# Designing a nanobody against a Bombilactobacillus cysteine desulfurase

A phenylalanine on a helix, flanked by acidic side chains, marks this site on a cysteine desulfurase from Bombilactobacillus. The binder is a nanobody of 118 residues.

Target sequence, possibly one domain of the protein: MAKTAHVLGDSNWYRVNPKIKVYSLMDRGFQTSPKGNFLLQQPISGNSPYSASYQLKIRIQQDLQNLRMDTTDEHGLQIINIFKLKDKEQVIEQYNFAIADLVEREILELVKK

Starting nanobody: QVQLVEYGGGSVQAGGYLRLSCVASGSLLSFMIVGWYRQAPGKERELVASISVVGITDYADSVKGRFTISRDNAKNTVYLQMNSLKPEDTAVYYCAAIGRRSPDDRYWGQGTQVTVSS

The predicted pose of the binder on its target:
């Protein structure tokens, strides 16, 4: 975990928003661990019944500063570069939708150059 | 009903430039993402560039460094500035928007032709 993160293949980097509120994490669907860390797992699959399913996985530590971001297979086990998928456009669109929502909720913040 | 109308298409010689506009019938703030797609004859439609409600942009590798997407919320318009145009950029360019309810809440414009001659 680090104070900035990106998913494999995304040139944009993010940090935990300094204005973050714990209730925003809960409202957005993050789950807590016994150690107080926060985990989001949400599908970013396309609408095709014949395509593989993928997930966005975000971990934020209890300090609300350290995070990790991954796009994974359906079970959250294998890291997948969604930008290299054969039918990538719907998956990328759902990923971008999720990121825009997280930034608008002041959970994440884009790291500017 | 949401309407998206593309403007600014046309013919230009290689190395030239064009600026496309996508004008929404309502507020751009009602969309999570607005993007430009293109489709050349005999090819699949591809994403060119997108911009989110929070200003995050994404570009296809083939246009990175040459094209710039931007938004003007006061005019409910998203722009695509296309520089250093190549014949390979010849396509019908479509504006598309994704509403805030879900990624499935998608709207398309009618498209505008861009032709780049060598």
């Amino acid at each position: 975990m680090a104070k900035t993160a990106h998913v494999l293949g995304d040139s944009n980097w993010y940090r935990v928003n300094p204005k973050i509120k714990v209730y925003s994490l809960m409202d957005r669907g993050f789950q807590t661990s016994p150690k107080g860390n926060f985990l989001l797992q949400q599908p970013i699959s396309g609408n095709s019944p014949y395509s593989a399913s993928y997930q966005l996985k975000i971990r934020i530590q209890q300090d609300l500063q350290n995070l990790r971001m991954d796009t994974t297979d359906e079970h959250g086990l294998q890291i997948i570069n969604i930008f290299k998928l054969k039918d990538k456009e719907q998956v990328i669109e759902q990923y971008n939708f999720a990121i825009a929502d997280l930034v608008e909720r002041e959970i994440l913040e884009l790291v500017k150059k | 009903q949401v309407q998206l109308v593309e403007y600014g298409g046309g013919s230009v010689q290689a190395g030239g430039y064009l600026r496309l506009s996508c004008v929404a019938s309502g507020s751009l703030l009602s969309f999570m993402i607005v993007g430009w797609y293109r489709q050349a004859p005999g090819k699949e439609r591809e994403l060119v560039a997108s911009i989110s409600v929070v200003g995050i942009t994404d570009y296809a590798d083939s246009v990175k460094g040459r094209f710039t997407i931007s938004r003007d919320n006061a005019k409910n318009t998203v722009y695509l500035q296309m520089n250093s145009l190549k014949p390979e950029d010849t396509a019908v360019y479509y504006c598309a928007a994704i509403g805030r309810r879900s990624p499935d809440d998608r709207y398309w414009g009618q498209g505008t032709q861009v032709t780049v001659s060598s």

All structures and binding effects here are computed rather than measured, and may be mistaken. Numbering is sequential along each chain and follows no antibody scheme.

At the start, the nanobody's M32, I33, I98 and P103 surround target F97, while its R100 and R106 pair with target E104 and E93. Each variant mutates the template, meaning the best design so far, and is compared with it.

## 1. R101K

R101, in the nanobody's CDR3, only grazes target F97. What happens when lysine replaces it?

Result: Predicted affinity is about the same, and the template stays. Lysine keeps both the positive charge and the faint contact.

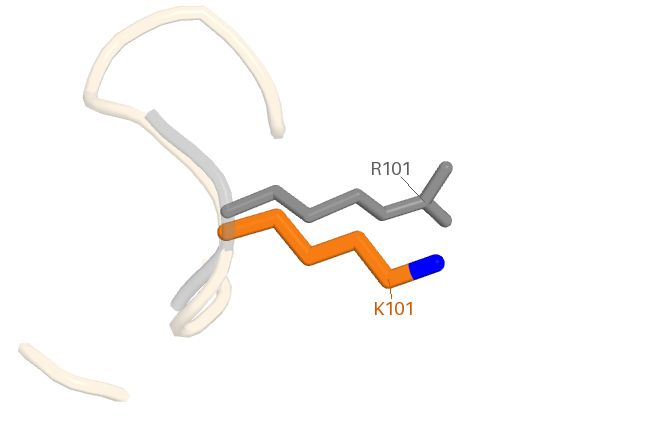
R101K, with the old side chain gray and the new one orange; target residues, blue in these close-ups, are too distant to appear here. Dashes in these pictures mark polar contacts in a single prediction; a bond that most other predictions lack is treated as absent in the text.

## 2. I56L

I56, in CDR2, rests against target Y14. How does its isomer leucine compare?

Result: The two are about level by the score, so isoleucine stays. Leucine touches target Y14 and L110, and nanobody I98 gains contact with target E93. Either aliphatic shape seems to suit this hydrophobic patch.

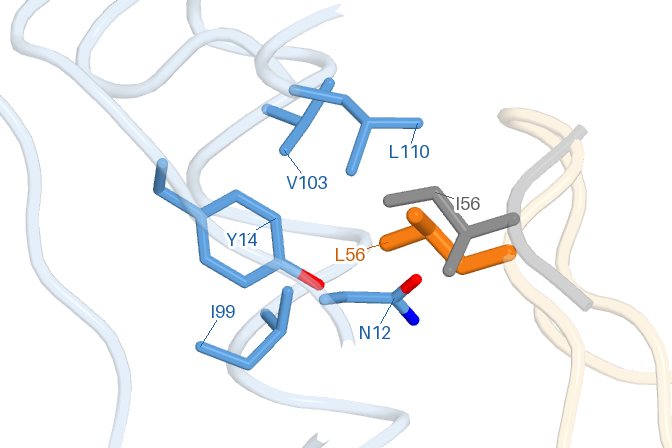
I56L with target N12, Y14, I99, V103 and L110.

## 3. D104T

D104, in CDR3, hydrogen bonds to target N47, a loop residue. What does threonine do here?

Result: Predicted affinity hardly moves, and the template is unchanged. Threonine makes no lasting contact with the target, which suggests that the bond to N47 is dispensable.

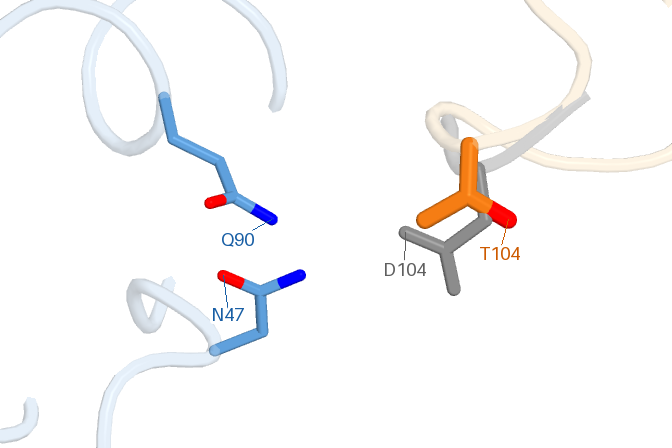
D104T with target N47 and Q90.

## 4. S50G

S50, in CDR2, lightly touches target N96. What follows from removing its side chain?

Result: The mutation is predicted to destabilize the complex and is dropped. Glycine has no steady target contact, and nanobody D104 loses its bond to target N47. Since that bond seems dispensable, a small cavity or a looser backbone is a likelier cause.

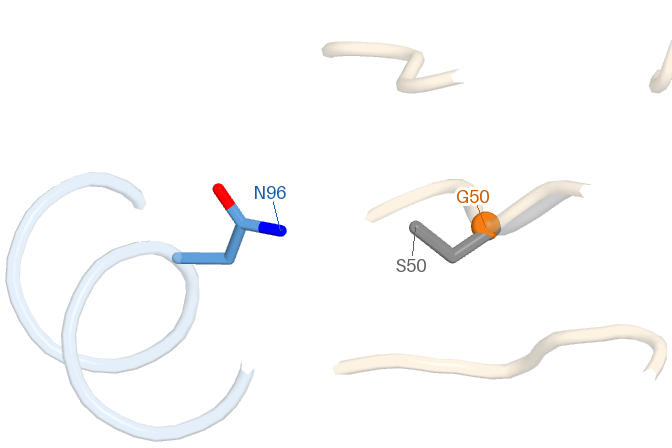
S50G with target N96.

## 5. S52I

S52, also in CDR2, brushes target A100. How does the larger, hydrophobic isoleucine fare?

Result: It is far inferior by the score, so serine stays. The model finds no reliable binding arrangement, perhaps because a bulky, branched side chain cannot fit so near the target helix.

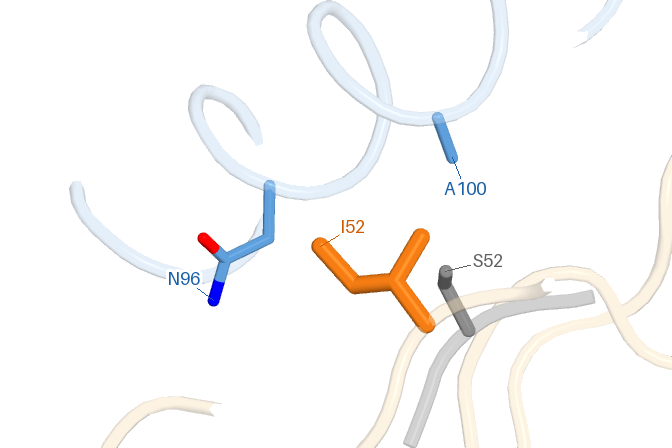
S52I with target N96 and A100.

## 6. R106S

R106, in CDR3, forms a salt bridge with target E93. What is the effect of a short, neutral serine?

Result: Predicted affinity falls sharply, and the variant is discarded. No dependable complex emerges. Serine has neither the reach nor the charge to pair with E93, which probably accounts for the loss.

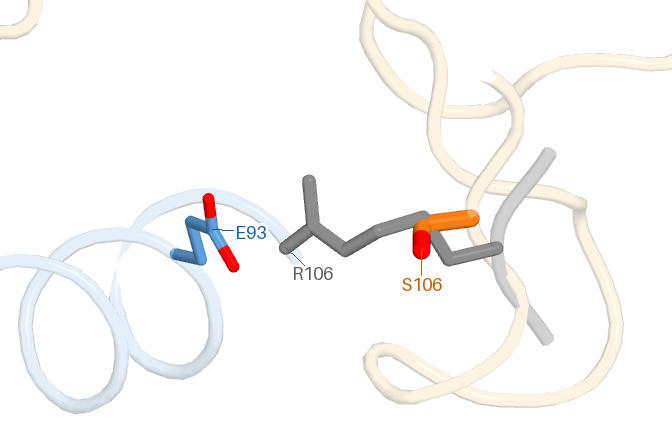
R106S with target E93.

## 7. V34I

V34, in CDR1, has no lasting contact with the target. What does an extra methylene group do?

Result: The predicted stability of the complex is essentially unchanged, and valine stays. Isoleucine makes no steady contact either.

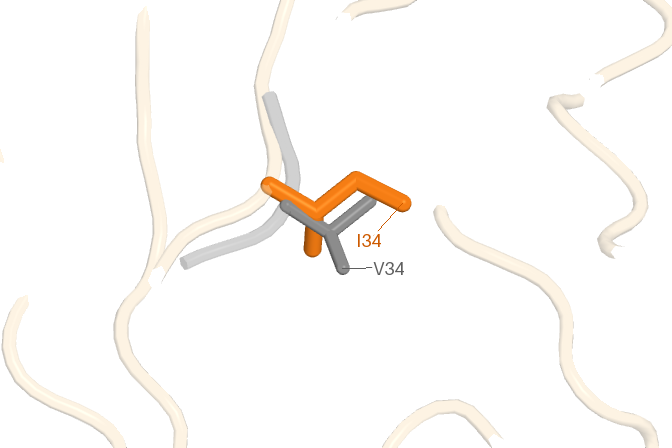
V34I, with no target residue near enough to draw.

## 8. S52G

Nanobody S52 sits at the edge of contact with target A100. How does glycine perform in its place?

Result: Predicted affinity drops steeply, so the template stands. The nanobody shifts, separating its I56 from target Y14 and its D104 from target N47. With isoleucine also disfavored, this position may need a small side chain to support the loop without crowding it.

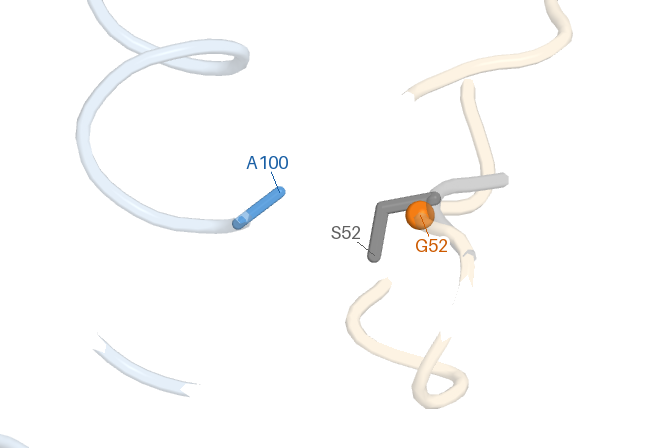
S52G with target A100.

## 9. R100W

R100, in CDR3, makes a salt bridge with target E104. What happens with tryptophan?

Result: The change is predicted to destabilize the complex severely and is set aside. The nanobody's placement becomes uncertain. A rigid, neutral ring cannot replace the ion pair, and its bulk may add to the cost.

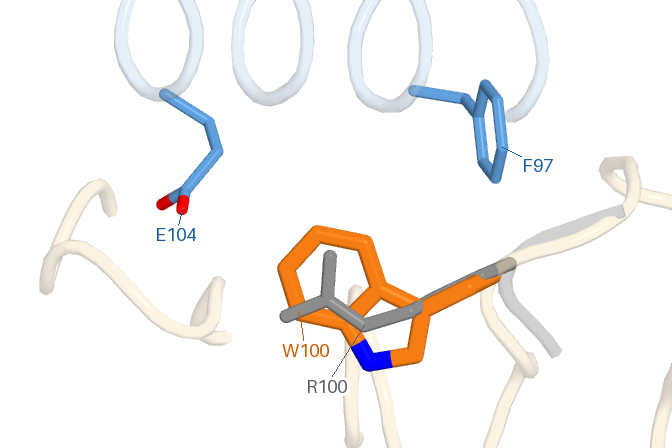
R100W with target F97 and E104.

## 10. S50T + D104M

Nanobody S50 grazes target N96, and nanobody D104 hydrogen bonds to target N47. How do threonine and methionine fare together?

Result: The pair is far inferior by the score, and neither mutation is kept. T50 gains a hydrogen bond to N96, while M104 only skims target G46 and Q94. Nanobody D58 also comes near target D10, a like charge. These contacts do not clearly explain so large a loss, and neither mutation is tested alone.

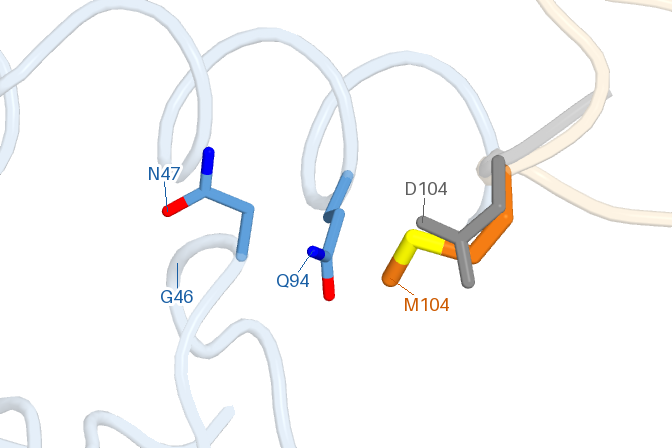
D104M with target G46, N47 and Q94.

## 11. S52A + T57I

In CDR2, S52 lightly touches target A100, and T57 lightly touches target N12. What do alanine and isoleucine do in their places?

Result: Predicted affinity rises, and this variant becomes the template. A52 still grazes A100, consistent with a preference for a small side chain. The backbone of I57 and the neighboring D58 now hydrogen bond to target N12, although D58 lies near target D10. In the framework, Y37 gains contact with target E89 as L47 loses its backbone bond there. Better seating of CDR2 may explain the gain, but neither mutation can be credited alone.

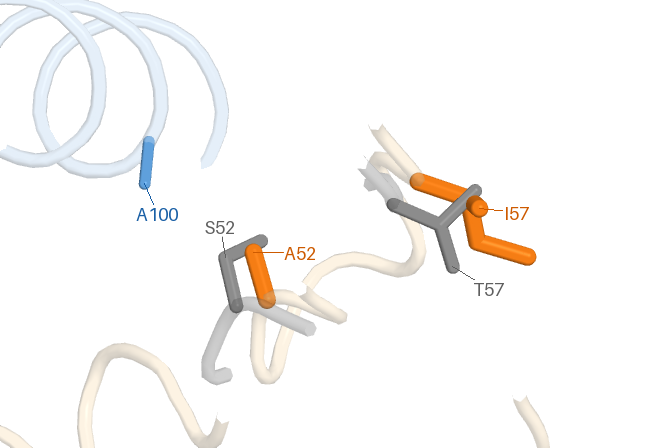
S52A + T57I with target A100.

## 12. I56Y

Nanobody I56 now nestles against target Y14, I99 and V103. How does an aromatic side chain compare?

Result: Tyrosine is far inferior by the score, and isoleucine stays. No convincing binding arrangement is found. A patch that accepts isoleucine and leucine may be too cramped for a long ring with a polar tip.

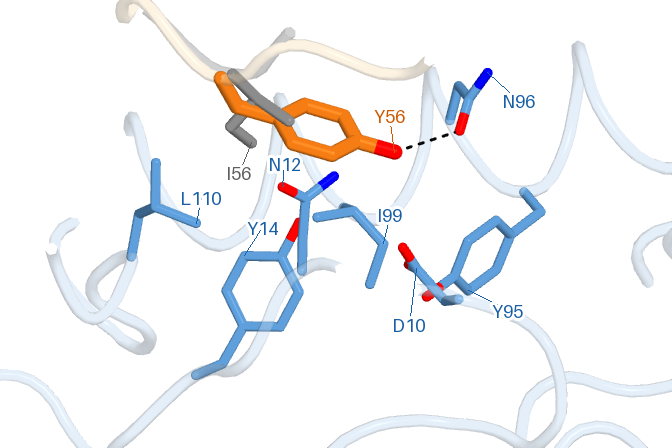
I56Y with target D10, N12, Y14, Y95, N96, I99 and L110.

## 13. R106K

Nanobody R106 still forms its salt bridge with target E93. What does lysine do there?

Result: The mutation is predicted to stabilize the complex and joins the template. K106 keeps the salt bridge and also packs against E93, as nanobody I98 now does. Alongside the serine variant, this suggests that positive charge matters and that the slimmer lysine delivers it with a closer fit.

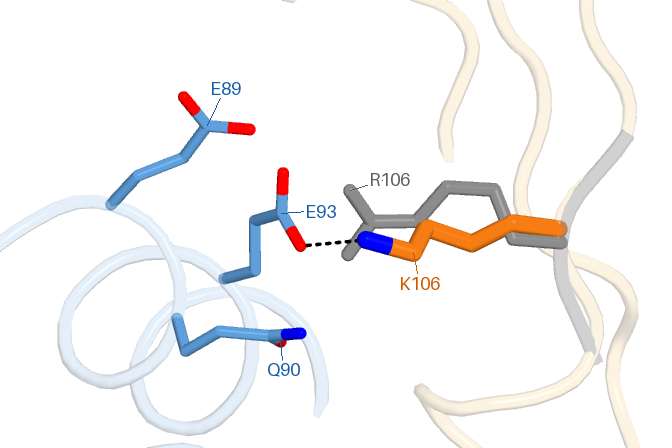
R106K with target E89, Q90 and E93.

## 14. S102D + P103G

In CDR3, S102 brushes target F97, while P103 lies against target Q94 and F97. What follows from aspartate and glycine?

Result: Predicted affinity falls, and both mutations are dropped. D102 still brushes F97, but G103 has no steady contact, and nanobody Y37 loses its hydrogen bond to target E93. Losing proline's packing and rigidity could be responsible, as could adding negative charge near an acidic helix.

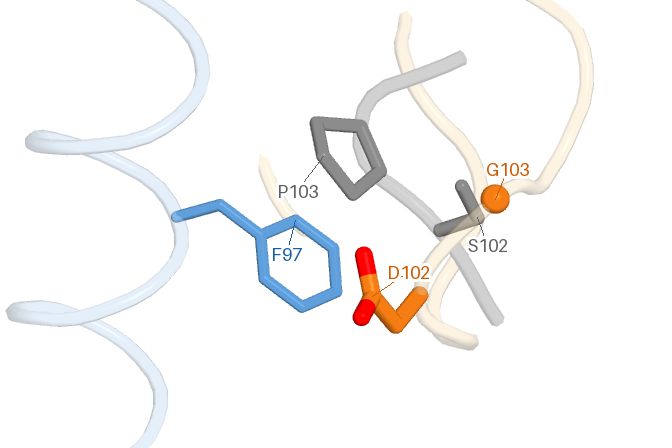
S102D + P103G with target F97, the old binder laid onto the new pose.

## 15. I98W + K106T

Nanobody I98 packs against target E93 and F97, and nanobody K106 pairs with E93. How do tryptophan and threonine fare?

Result: Together they are predicted to destabilize the complex greatly, so the template stands. The model cannot place the nanobody reliably. Threonine removes the charge, as serine did, and tryptophan may crowd F97, but their shares cannot be separated.

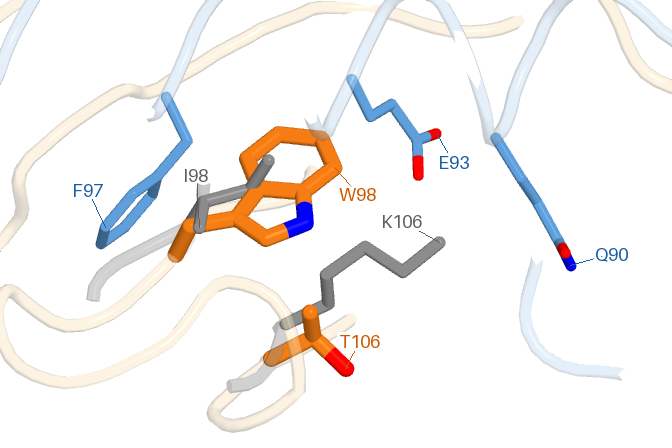
I98W + K106T with target Q90, E93 and F97.

## 16. M32R

M32, in CDR1, lies against target F97, A100 and D101. What is the effect of arginine?

Result: The variant is inferior by the score, and methionine stays. R32 keeps those contacts and adds salt bridges to target D101 and E104. Elsewhere, nanobody L47 regains its backbone bond to target E89, but R45 loses a salt bridge to E89, D58 its bond to target N12, and I98 its contact with target E93. The new ion pairs may come at the expense of the overall fit.

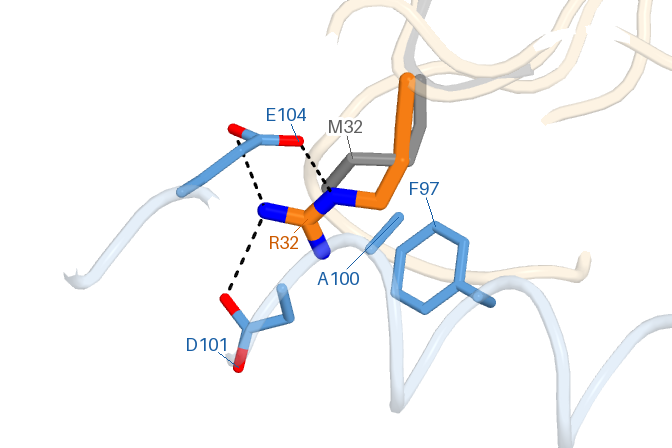
M32R with target F97, A100, D101 and E104.

## 17. D58N

D58, in CDR2, hydrogen bonds to target N12 and lies near target D10. What happens when its carboxylate becomes an amide?

Result: Predicted affinity rises, and N58 enters the template. It hydrogen bonds to both N12 and N96 of the target. Asparagine keeps roughly the same shape, adds a hydrogen bond donor and removes the repulsion from D10, which together probably explain the gain.

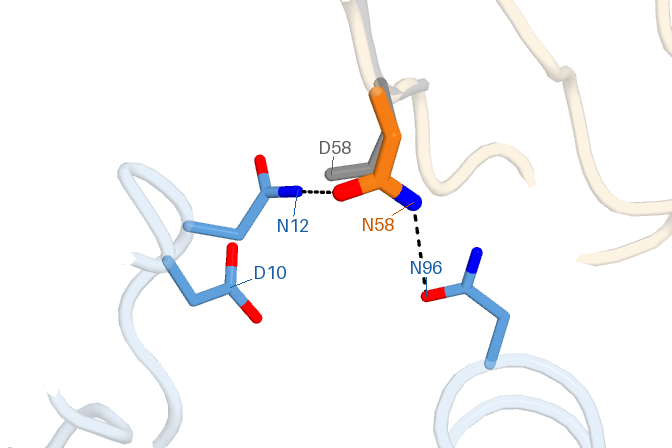
D58N with target D10, N12 and N96.

## 18. I98R + R100L

Nanobody I98 contacts target E93 and F97, while nanobody R100 pairs with target E104. What if their hydrophobic and charged roles are exchanged?

Result: Predicted affinity falls a long way, and the template is retained. No trustworthy complex is modelled. Leucine cannot pair with E104, and arginine may suit the face of F97 poorly; either or both could be the cause.

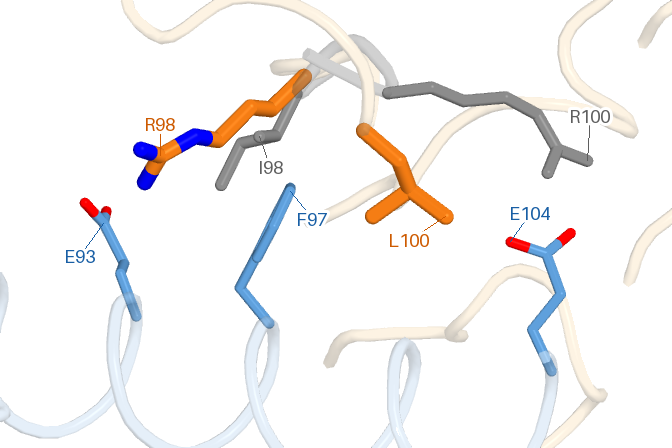
I98R + R100L with target E93, F97 and E104, the variant laid onto the earlier design's pose.

## The best design

Variant 17 is the best overall, carrying S52A + T57I + D58N + R106K. It is far superior to the start by the score, and its interface is predicted with confidence.

Final nanobody: QVQLVEYGGGSVQAGGYLRLSCVASGSLLSFMIVGWYRQAPGKERELVASIAVVGIINYADSVKGRFTISRDNAKNTVYLQMNSLKPEDTAVYYCAAIGRRSPDDKYWGQGTQVTVSS

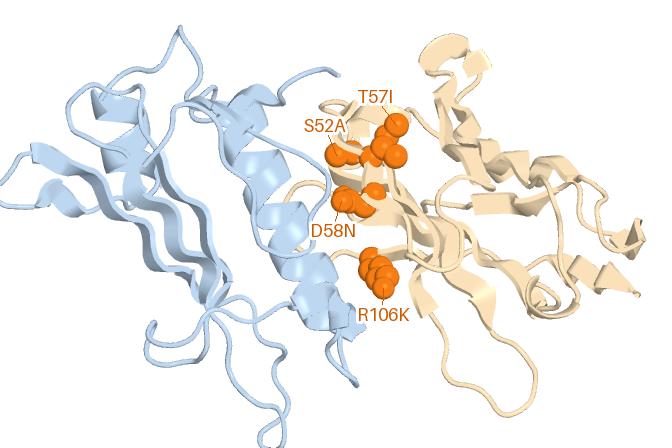
The final complex, with the target pale blue, the binder pale orange and the side chains that differ from the start as orange spheres.

## What this target wants

The predictions favor hydrophobic cover for target F97, supplied by nanobody M32, I33, I98 and P103. Nearby, nanobody V54 packs against the helix, and position 56 suits isoleucine or leucine against the patch around target Y14.

They also favor well-placed positive charges. Nanobody R100 pairs with target E104, K106 with target E89 and E93, and framework R45 with E89, while Y37 hydrogen bonds to E93. In CDR2, the preferred combination is a small residue at 52, the backbone of I57 bonded to target N12, and a neutral amide at 58 near target D10.

By these predictions, a binder should avoid losing the charge at its positions 100 or 106, glycine at 50 or 52, a bulky residue at 52 and tyrosine at 56. Extra salt bridges, as with arginine at 32, do not guarantee higher predicted affinity.